# Fitting a nanobody to a ubiquitin-like surface

How do you hold on to a surface where greasy strands run right beside charged loops? Hydrocarbon side chains gain from being covered, but any polar group buried along with them needs a partner to replace the water it loses. That is our problem with the ubiquitin-60S ribosomal protein L40-like protein of Protopterus annectens, or possibly one domain of it.

Here is the target: MGKIFQVFVIGIKNEKITLDVAESETQFKSTTVGNVKKLQDRVPGFSECRLLFADTQLEDDKTLSNYGIEDKSTLTTILMLPGGFTPTV

And here is our starting nanobody: DVQLVESGGGLVQAGGSLGLSCAASGTIFNINFMGWYRQAPGKQREMVATSLSDGSTYYADSAKGRFTISRDNAKNTVYLQMNSLKPEDTAVYYCNYRVQKNKYDVDIYWGQGTQVTVSS

Computed backbone of the complex, before any changes:
Amino acid sequence: MGKIFQVFVIGIKNEKITLDVAESETQFKSTTVGNVKKLQDRVPGFSECRLLFADTQLEDDKTLSNYGIEDKSTLTTILMLPGGFTPTV
Amino acid sequence: DVQLVESGGGLVQAGGSLGLSCAASGTIFNINFMGWYRQAPGKQREMVATSLSDGSTYYADSAKGRFTISRDNAKNTVYLQMNSLKPEDTAVYYCNYRVQKNKYDVDIYWGQGTQVTVSS
């Protein structure tokens, strides 16, 4: 079983979602932001949120490598995450 | 140690206007995000308006056309001009600043809140 490459998304009240993106670095780097949002279908409305990394709002059709996002990088959302403080199942 | 302090809240009649401001008590560099959120009694905190360092802004549907966010980067201050106020706008208003220090670390600052009360 290989390493799981992840990103974190922190909401407005410090609630945190861990997204399991890929099992290889190559797959991680080529994953689009839009696909990252869709991989966690247990969080209602997450696919429609707006994500921020550093000074940049992330575009759905760009890859994680386009923004220099690495394993365990932290993103934030402009909107409150659905379900408040913790992701709901 | 940085603290955010909101000002400008108060009691106003429906249809009136208020201007909010938020200032930091210490030094903050490279603020990526400045925003206003609000929380009414019995409700969850919600976004009202946000301003990114690239100059883009976003508004909640309930605020569009009535509220204007602006920022003064030299003073690390964010403002919210609220016009055509409605009783539904009654809430504690909070400012929120974020600093992405690196790929892994983000600092999030919140103010203590300022009460806005809109009477009918």

We number each chain sequentially, without an antibody scheme. Every verdict on binding is read from computed structures, and nothing has been measured.

At the start, the binder's CDR1 and CDR2 loops meet the target's Leu52, Asp55, Gln57 and Ile78. CDR3 reaches the target's Phe53 and the stretch from Gly68 to Thr77, while the framework touches target Ile12. In each trial, a script makes several simultaneous edits to the best binder so far, which we call the working design.

## 1. N32R, Q100V, K103T

We begin with N32R, Q100V and K103T, and the calculation strongly disfavors them. No reliable complex emerges, so we can only ask what is given up. Binder Asn32 hydrogen-bonds to target Asp55, and binder Gln100 to the target backbone at Ala54 and Thr74. Binder Lys103 forms a salt bridge with target Glu70. Valine has no polar side chain and threonine has no charge, so this polar network probably suffers.

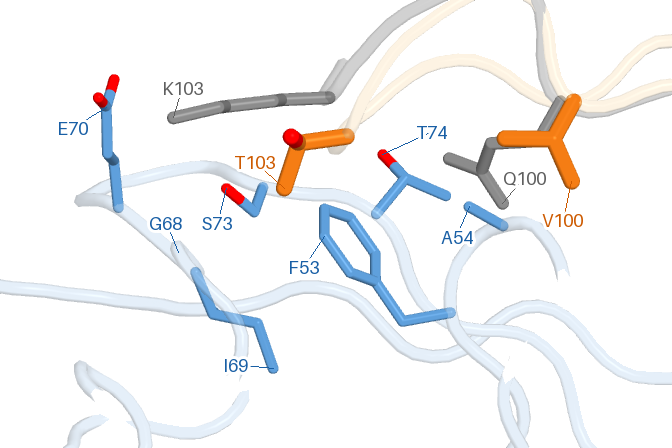
K103T and Q100V overlaid on the earlier pose near target Phe53, Ala54, Glu70 and Thr74, with old side chains gray, new ones orange and target residues blue. The close-ups each come from a single predicted structure, whose polar contacts are dashed; a bond that most other predictions lack is treated as absent in the text.

## 2. S53R, Y58F, Y104W

With S53R, Y58F and Y104W, predicted binding is improved. In CDR2, Arg53 turns a hydrogen bond with target Asp55 into a salt bridge. Phe58 loses the hydroxyl bond to target Gln57 but still lies against Arg50, Gln57 and Ile78. In CDR3, Trp104 trades a bond to target Glu70 for one to the Asp71 backbone, staying against Lys72. The new charge pair is a plausible cause, though we cannot separate the edits. This becomes the working design.

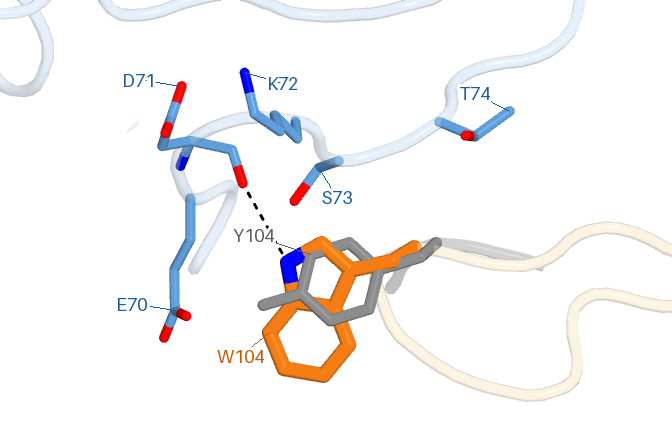
Y104W beside target Glu70, Asp71 and Lys72.

## 3. R53H, Q100D, W104S

The combination R53H, Q100D and W104S ranks far lower, and its placement is uncertain. Histidine is mostly neutral, a poor substitute for arginine opposite target Asp55. Aspartate cannot donate glutamine's hydrogen bonds, and serine has no ring to lay against target Lys72. Any of these could matter.

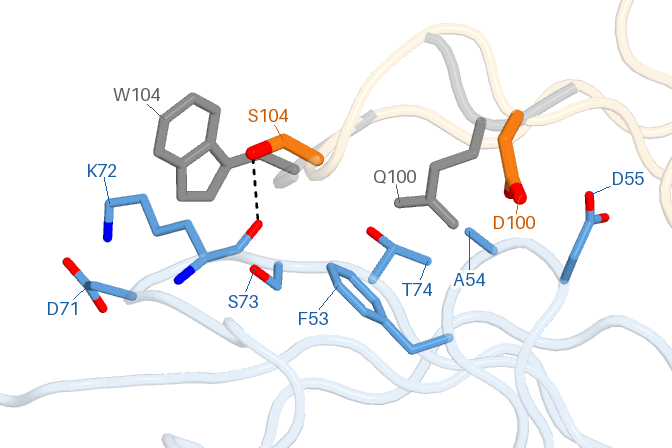
W104S and Q100D near target Phe53, Ala54, Lys72 and Thr74.

## 4. F33S, S56R, V106T

F33S, S56R and V106T sharply reduce predicted binding, leaving no trustworthy pose. In the working design, binder Phe33 covers target Leu52 and Ile78, and binder Val106 rests on target Thr74 and Thr76. Making both polar may weaken that packing. Arg56 also replaces a small serine that bonds to target Gln57.

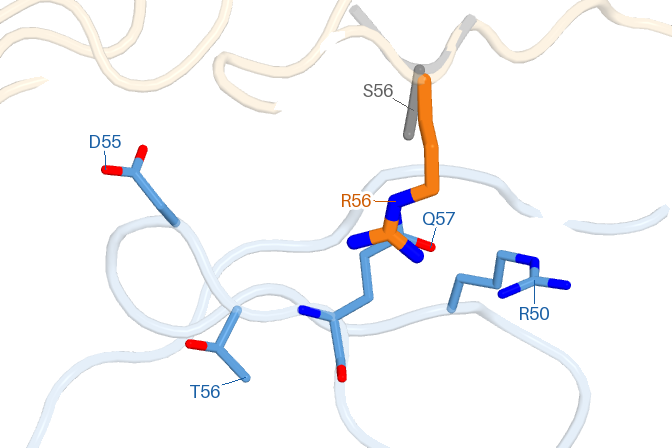
S56R overlaid on the earlier pose near target Arg50, Asp55 and Gln57.

## 5. R53K, R98L, W104E

Next come R53K, R98L and W104E, which rank much lower. Lys53 keeps the charge yet only grazes target Asp55, suggesting that arginine's reach and shape matter. Leu98 still touches target Thr76 but cannot bond to the Thr77 backbone. Glu104 leaves target Lys72 for Phe8, and the binder shifts. Repulsion from target Glu70 and Asp71 may contribute.

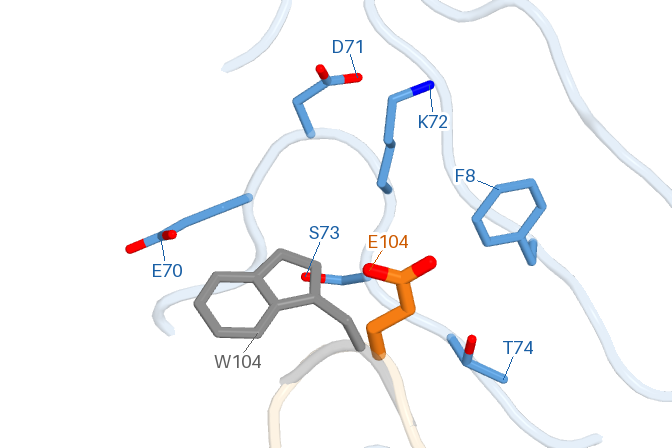
W104E with target Phe8, Glu70, Asp71 and Lys72.

## 6. T50F, R53D, I108S

The calculation heavily disfavors T50F, R53D and I108S, and cannot settle on a complex. Binder Thr50 and Ile108 make little contact in the working design. The clearest suspect is therefore Asp53, which would put a negative charge opposite target Asp55, although the bulk of Phe50 could also interfere.

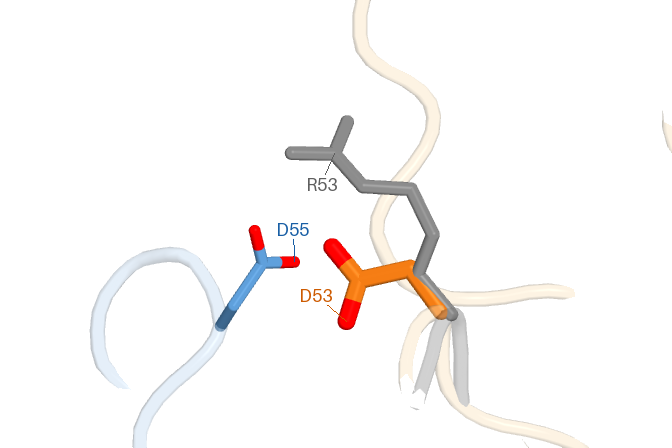
R53D overlaid on the earlier pose beside target Asp55.

## 7. F33N, R53N, K103Y

For F33N, R53N and K103Y, predicted binding falls steeply. Without a dependable pose, we reason from chemistry. The binder loses the positive partners of target Asp55 and Glu70, and a polar amide replaces the ring covering target Leu52 and Ile78.

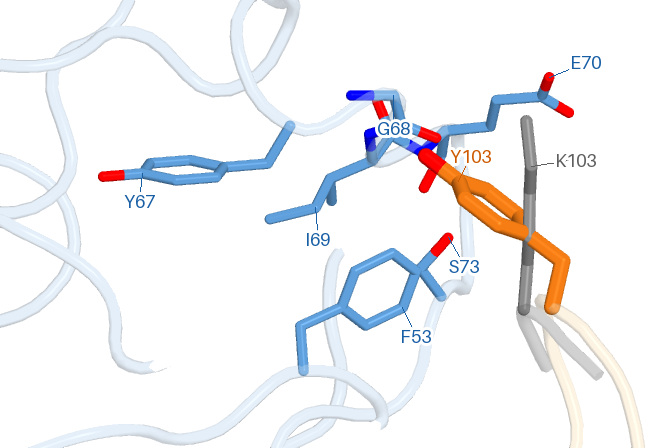
K103Y overlaid on the earlier pose near target Phe53, Gly68 and Glu70.

## 8. N32D, L52Y, K103R

N32D, L52Y and K103R rank far below the working design, with no credible docking. Arginine keeps the charge at binder position 103, but may not fit where lysine lies along target Phe53 and bonds to the Gly68 backbone. Alternatively, Asp32 may repel target Asp55, or Tyr52 may crowd the target's own Leu52.

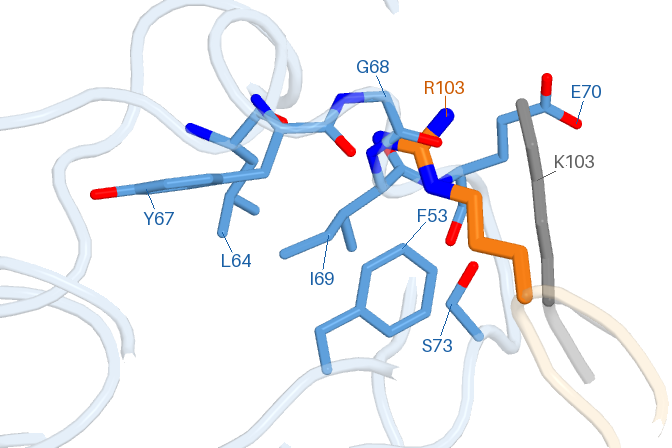
K103R overlaid on the earlier pose near target Phe53, Gly68 and Glu70.

## 9. R53Y, K103W, V106N

Predicted binding is greatly reduced by R53Y, K103W and V106N, and the binder's position is unresolved. Aromatic rings offer surface, but cannot replace the salt bridges to target Asp55 and Glu70. Asn106 also puts an amide where valine meets target Thr74 and Thr76.

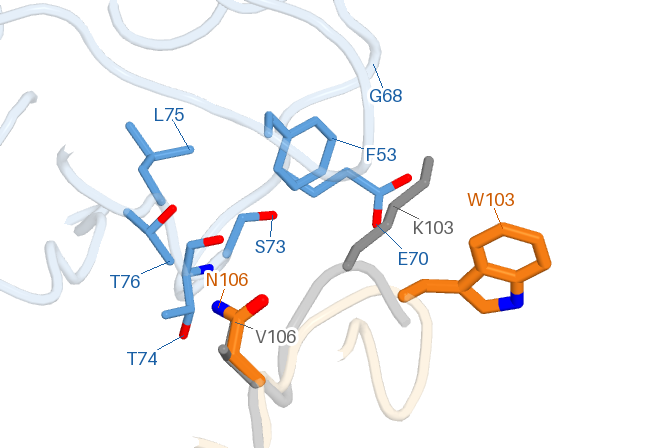
K103W and V106N overlaid on the earlier pose near target Phe53, Glu70, Thr74 and Thr76.

## 10. F33L, R98L, W104Y

F33L, R98L and W104Y are favored by the calculation. Leu33 keeps contact with target Ile78 while giving up target Leu52. Leu98 stays on target Thr76, without the bond to Thr77. Tyr104, our starting residue, regains its hydrogen bond to target Glu70.

Notice that R98L also appears in trial 5, so that loss probably owes more to its companions. Here, the restored bond or the removal of a charge from the interface might help, but the contacts do not settle it. We carry all three edits into the working design.

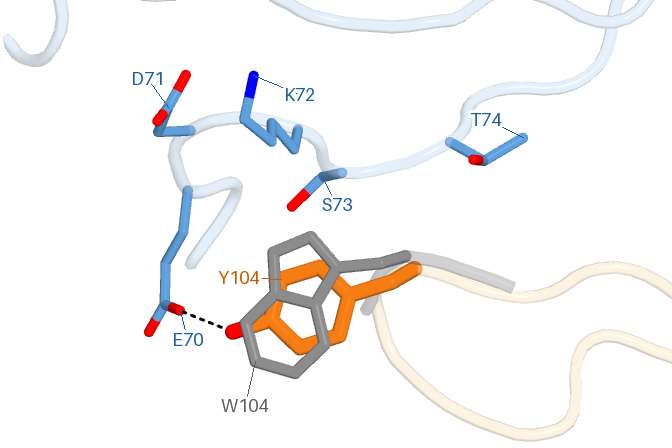
W104Y beside target Glu70, Asp71 and Lys72.

## 11. S56L, F58A, Y59T

With S56L, F58A and Y59T, all in CDR2, the design ranks lower. Leu56 exchanges a hydrogen bond to target Gln57 for contact with Phe85. Ala58 no longer covers target Arg50 and Ile78, and binder position 59 remains peripheral. The new hydrophobic contact apparently does not repay the lost ring and bond.

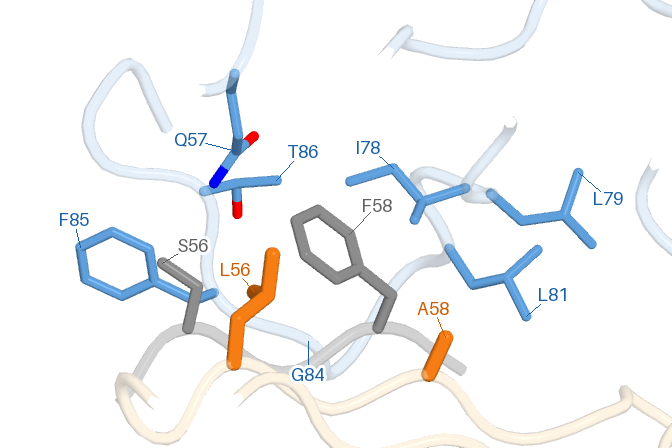
F58A and S56L near target Gln57, Ile78 and Phe85.

## 12. N32Y, F58L, L98T

N32Y, F58L and L98T bring a large drop in predicted binding. Tyr32 bonds to target Thr76 instead of Asp55. Leu58 keeps target Arg50 but loses Ile78, and Thr98 only brushes target Thr76. The binder shifts, and its Leu52 also leaves target Ile78. Thinner cover over that hydrophobic residue is a reasonable explanation.

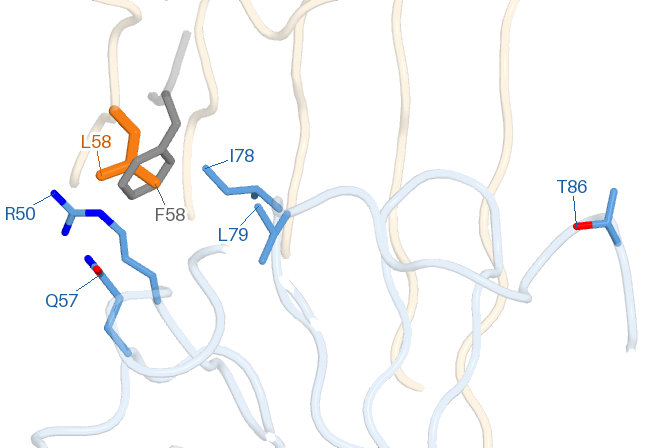
F58L near target Arg50, Gln57 and Ile78.

## 13. Y59E, Y104T, I108N

Y59E, Y104T and I108N are strongly disfavored, and give no pose we can interpret. Threonine is probably too short to reach target Glu70 and cover Lys72 as tyrosine does. Asn108 replaces a hydrophobic side chain that now rests against target Ile10 and Asn14, while Glu59 adds charge near target Leu79.

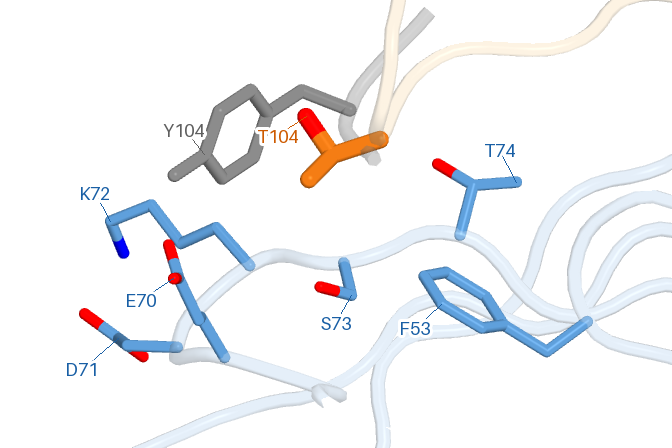
Y104T near target Glu70, Lys72 and Thr74.

## 14. L98F, V106I, I108F

Now take L98F, V106I and I108F, which rank far lower. Phe98 and Ile106 keep their respective contacts with target Thr76 and Thr74. Phe108 keeps target Ile10 but loses Asn14. The pose moves, and binder Ser56 loses its bond to target Gln57. These larger side chains find no new partners and may simply push the binder out of register.

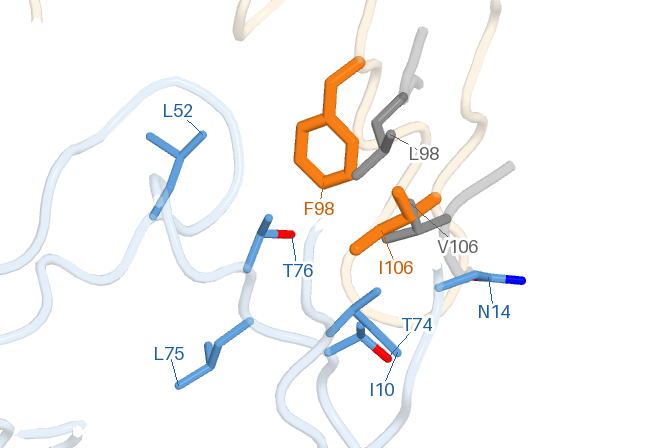
L98F and V106I near target Ile10, Asn14, Thr74 and Thr76.

## 15. N32K, R53W, Y104F

Under N32K, R53W and Y104F, predicted binding is much reduced. Lys32 touches target Asp55 without the former hydrogen bond. Trp53 spreads over target Leu52, Asp55 and Thr56 and bonds to the Asp55 backbone, but the salt bridge is gone. Phe104 stays against target Lys72 with no hydroxyl for Glu70. Extra surface seems a poor exchange for pairing these acidic side chains.

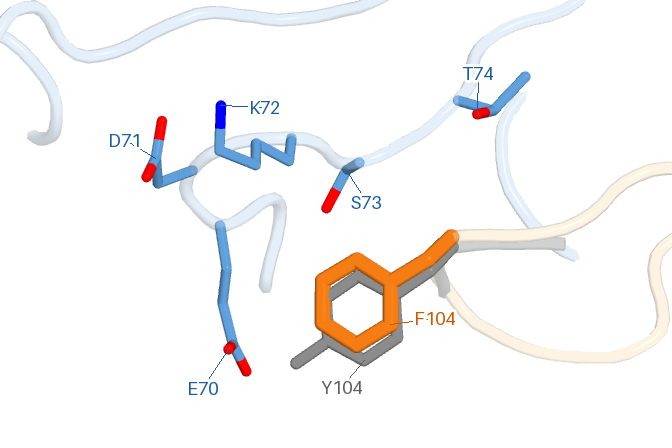
Y104F beside target Glu70, Lys72 and Ser73.

## 16. L33M, F58W, L98E

The calculation places L33M, F58W and L98E far behind, with no convincing complex. Met33 and Trp58 change the shape of the cover over target Ile78, and tryptophan may be too large. Glu98 would bring a charge to the leucine's place against target Thr76, possibly at a cost in lost hydration.

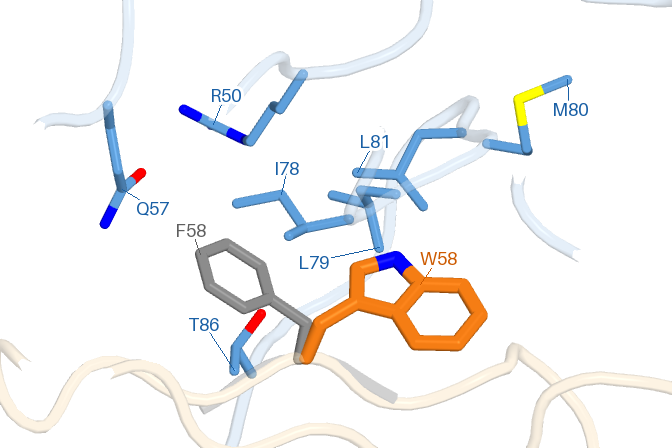
F58W overlaid on the earlier pose near target Arg50, Gln57 and Ile78.

## 17. T50V, Q100Y, Y104H

T50V, Q100Y and Y104H reduce predicted binding. Val50 makes firmer contact with target Ile78. Tyr100 adds packing against target Thr74 and Thr76 but loses the bond to the Ala54 backbone. His104 bonds to the target's Lys72 backbone instead of Glu70. The pose shifts, breaking framework bonds to target Ile12 and Lys13, so the local gains may cost alignment elsewhere.

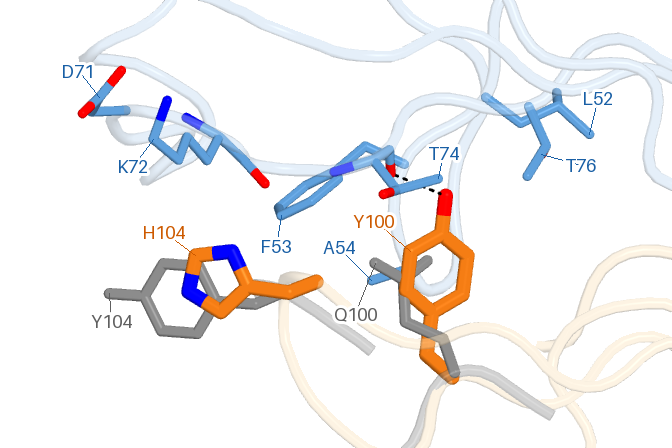
Q100Y and Y104H near target Phe53, Ala54, Lys72 and Thr74.

## What this target wants

The best design comes from trial 10. It carries F33L, S53R, Y58F and R98L, ranks higher than the start, and has a confidently predicted interface.

Its sequence is: DVQLVESGGGLVQAGGSLGLSCAASGTIFNINLMGWYRQAPGKQREMVATSLRDGSTFYADSAKGRFTISRDNAKNTVYLQMNSLKPEDTAVYYCNYLVQKNKYDVDIYWGQGTQVTVSS

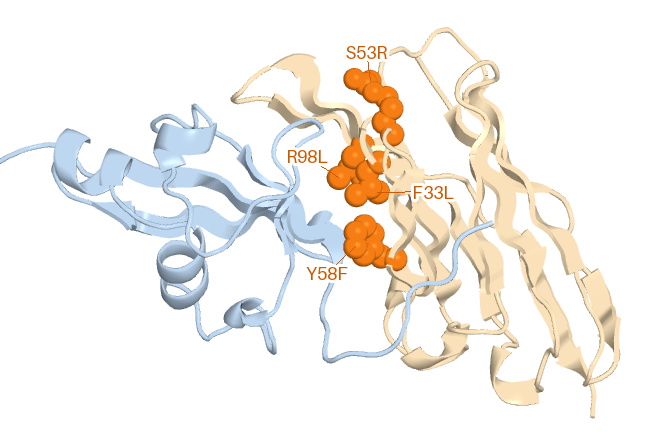
The final complex, with the target pale blue, the binder pale orange and side chains differing from the start as orange spheres.

Because the edits come in groups, our lessons are inferences. The predictions favor a specific partner for the acidic side chains: binder Arg53 and Asn32 for target Asp55, and binder Lys103 and Tyr104 for target Glu70. Position 104 seems to suit a large ring that can donate a hydrogen bond, tyrosine or tryptophan. Binder Gln100 and Ser56 supply polar groups for the target backbone and Gln57, respectively.

On the strands, the predictions favor hydrophobic cover of the right size. Binder Leu33, Leu52 and Phe58 surround target Ile78, while binder Leu98, Val106 and Ile108 meet target Thr76, Thr74 and Ile10. The framework adds contacts along target Ile12 to Asn14.

They disfavor designs that put acids opposite the acidic loops, trade salt bridges for rings, make the hydrophobic contacts polar, or enlarge several CDR3 side chains at once. Even keeping a charge may not be enough if its shape changes.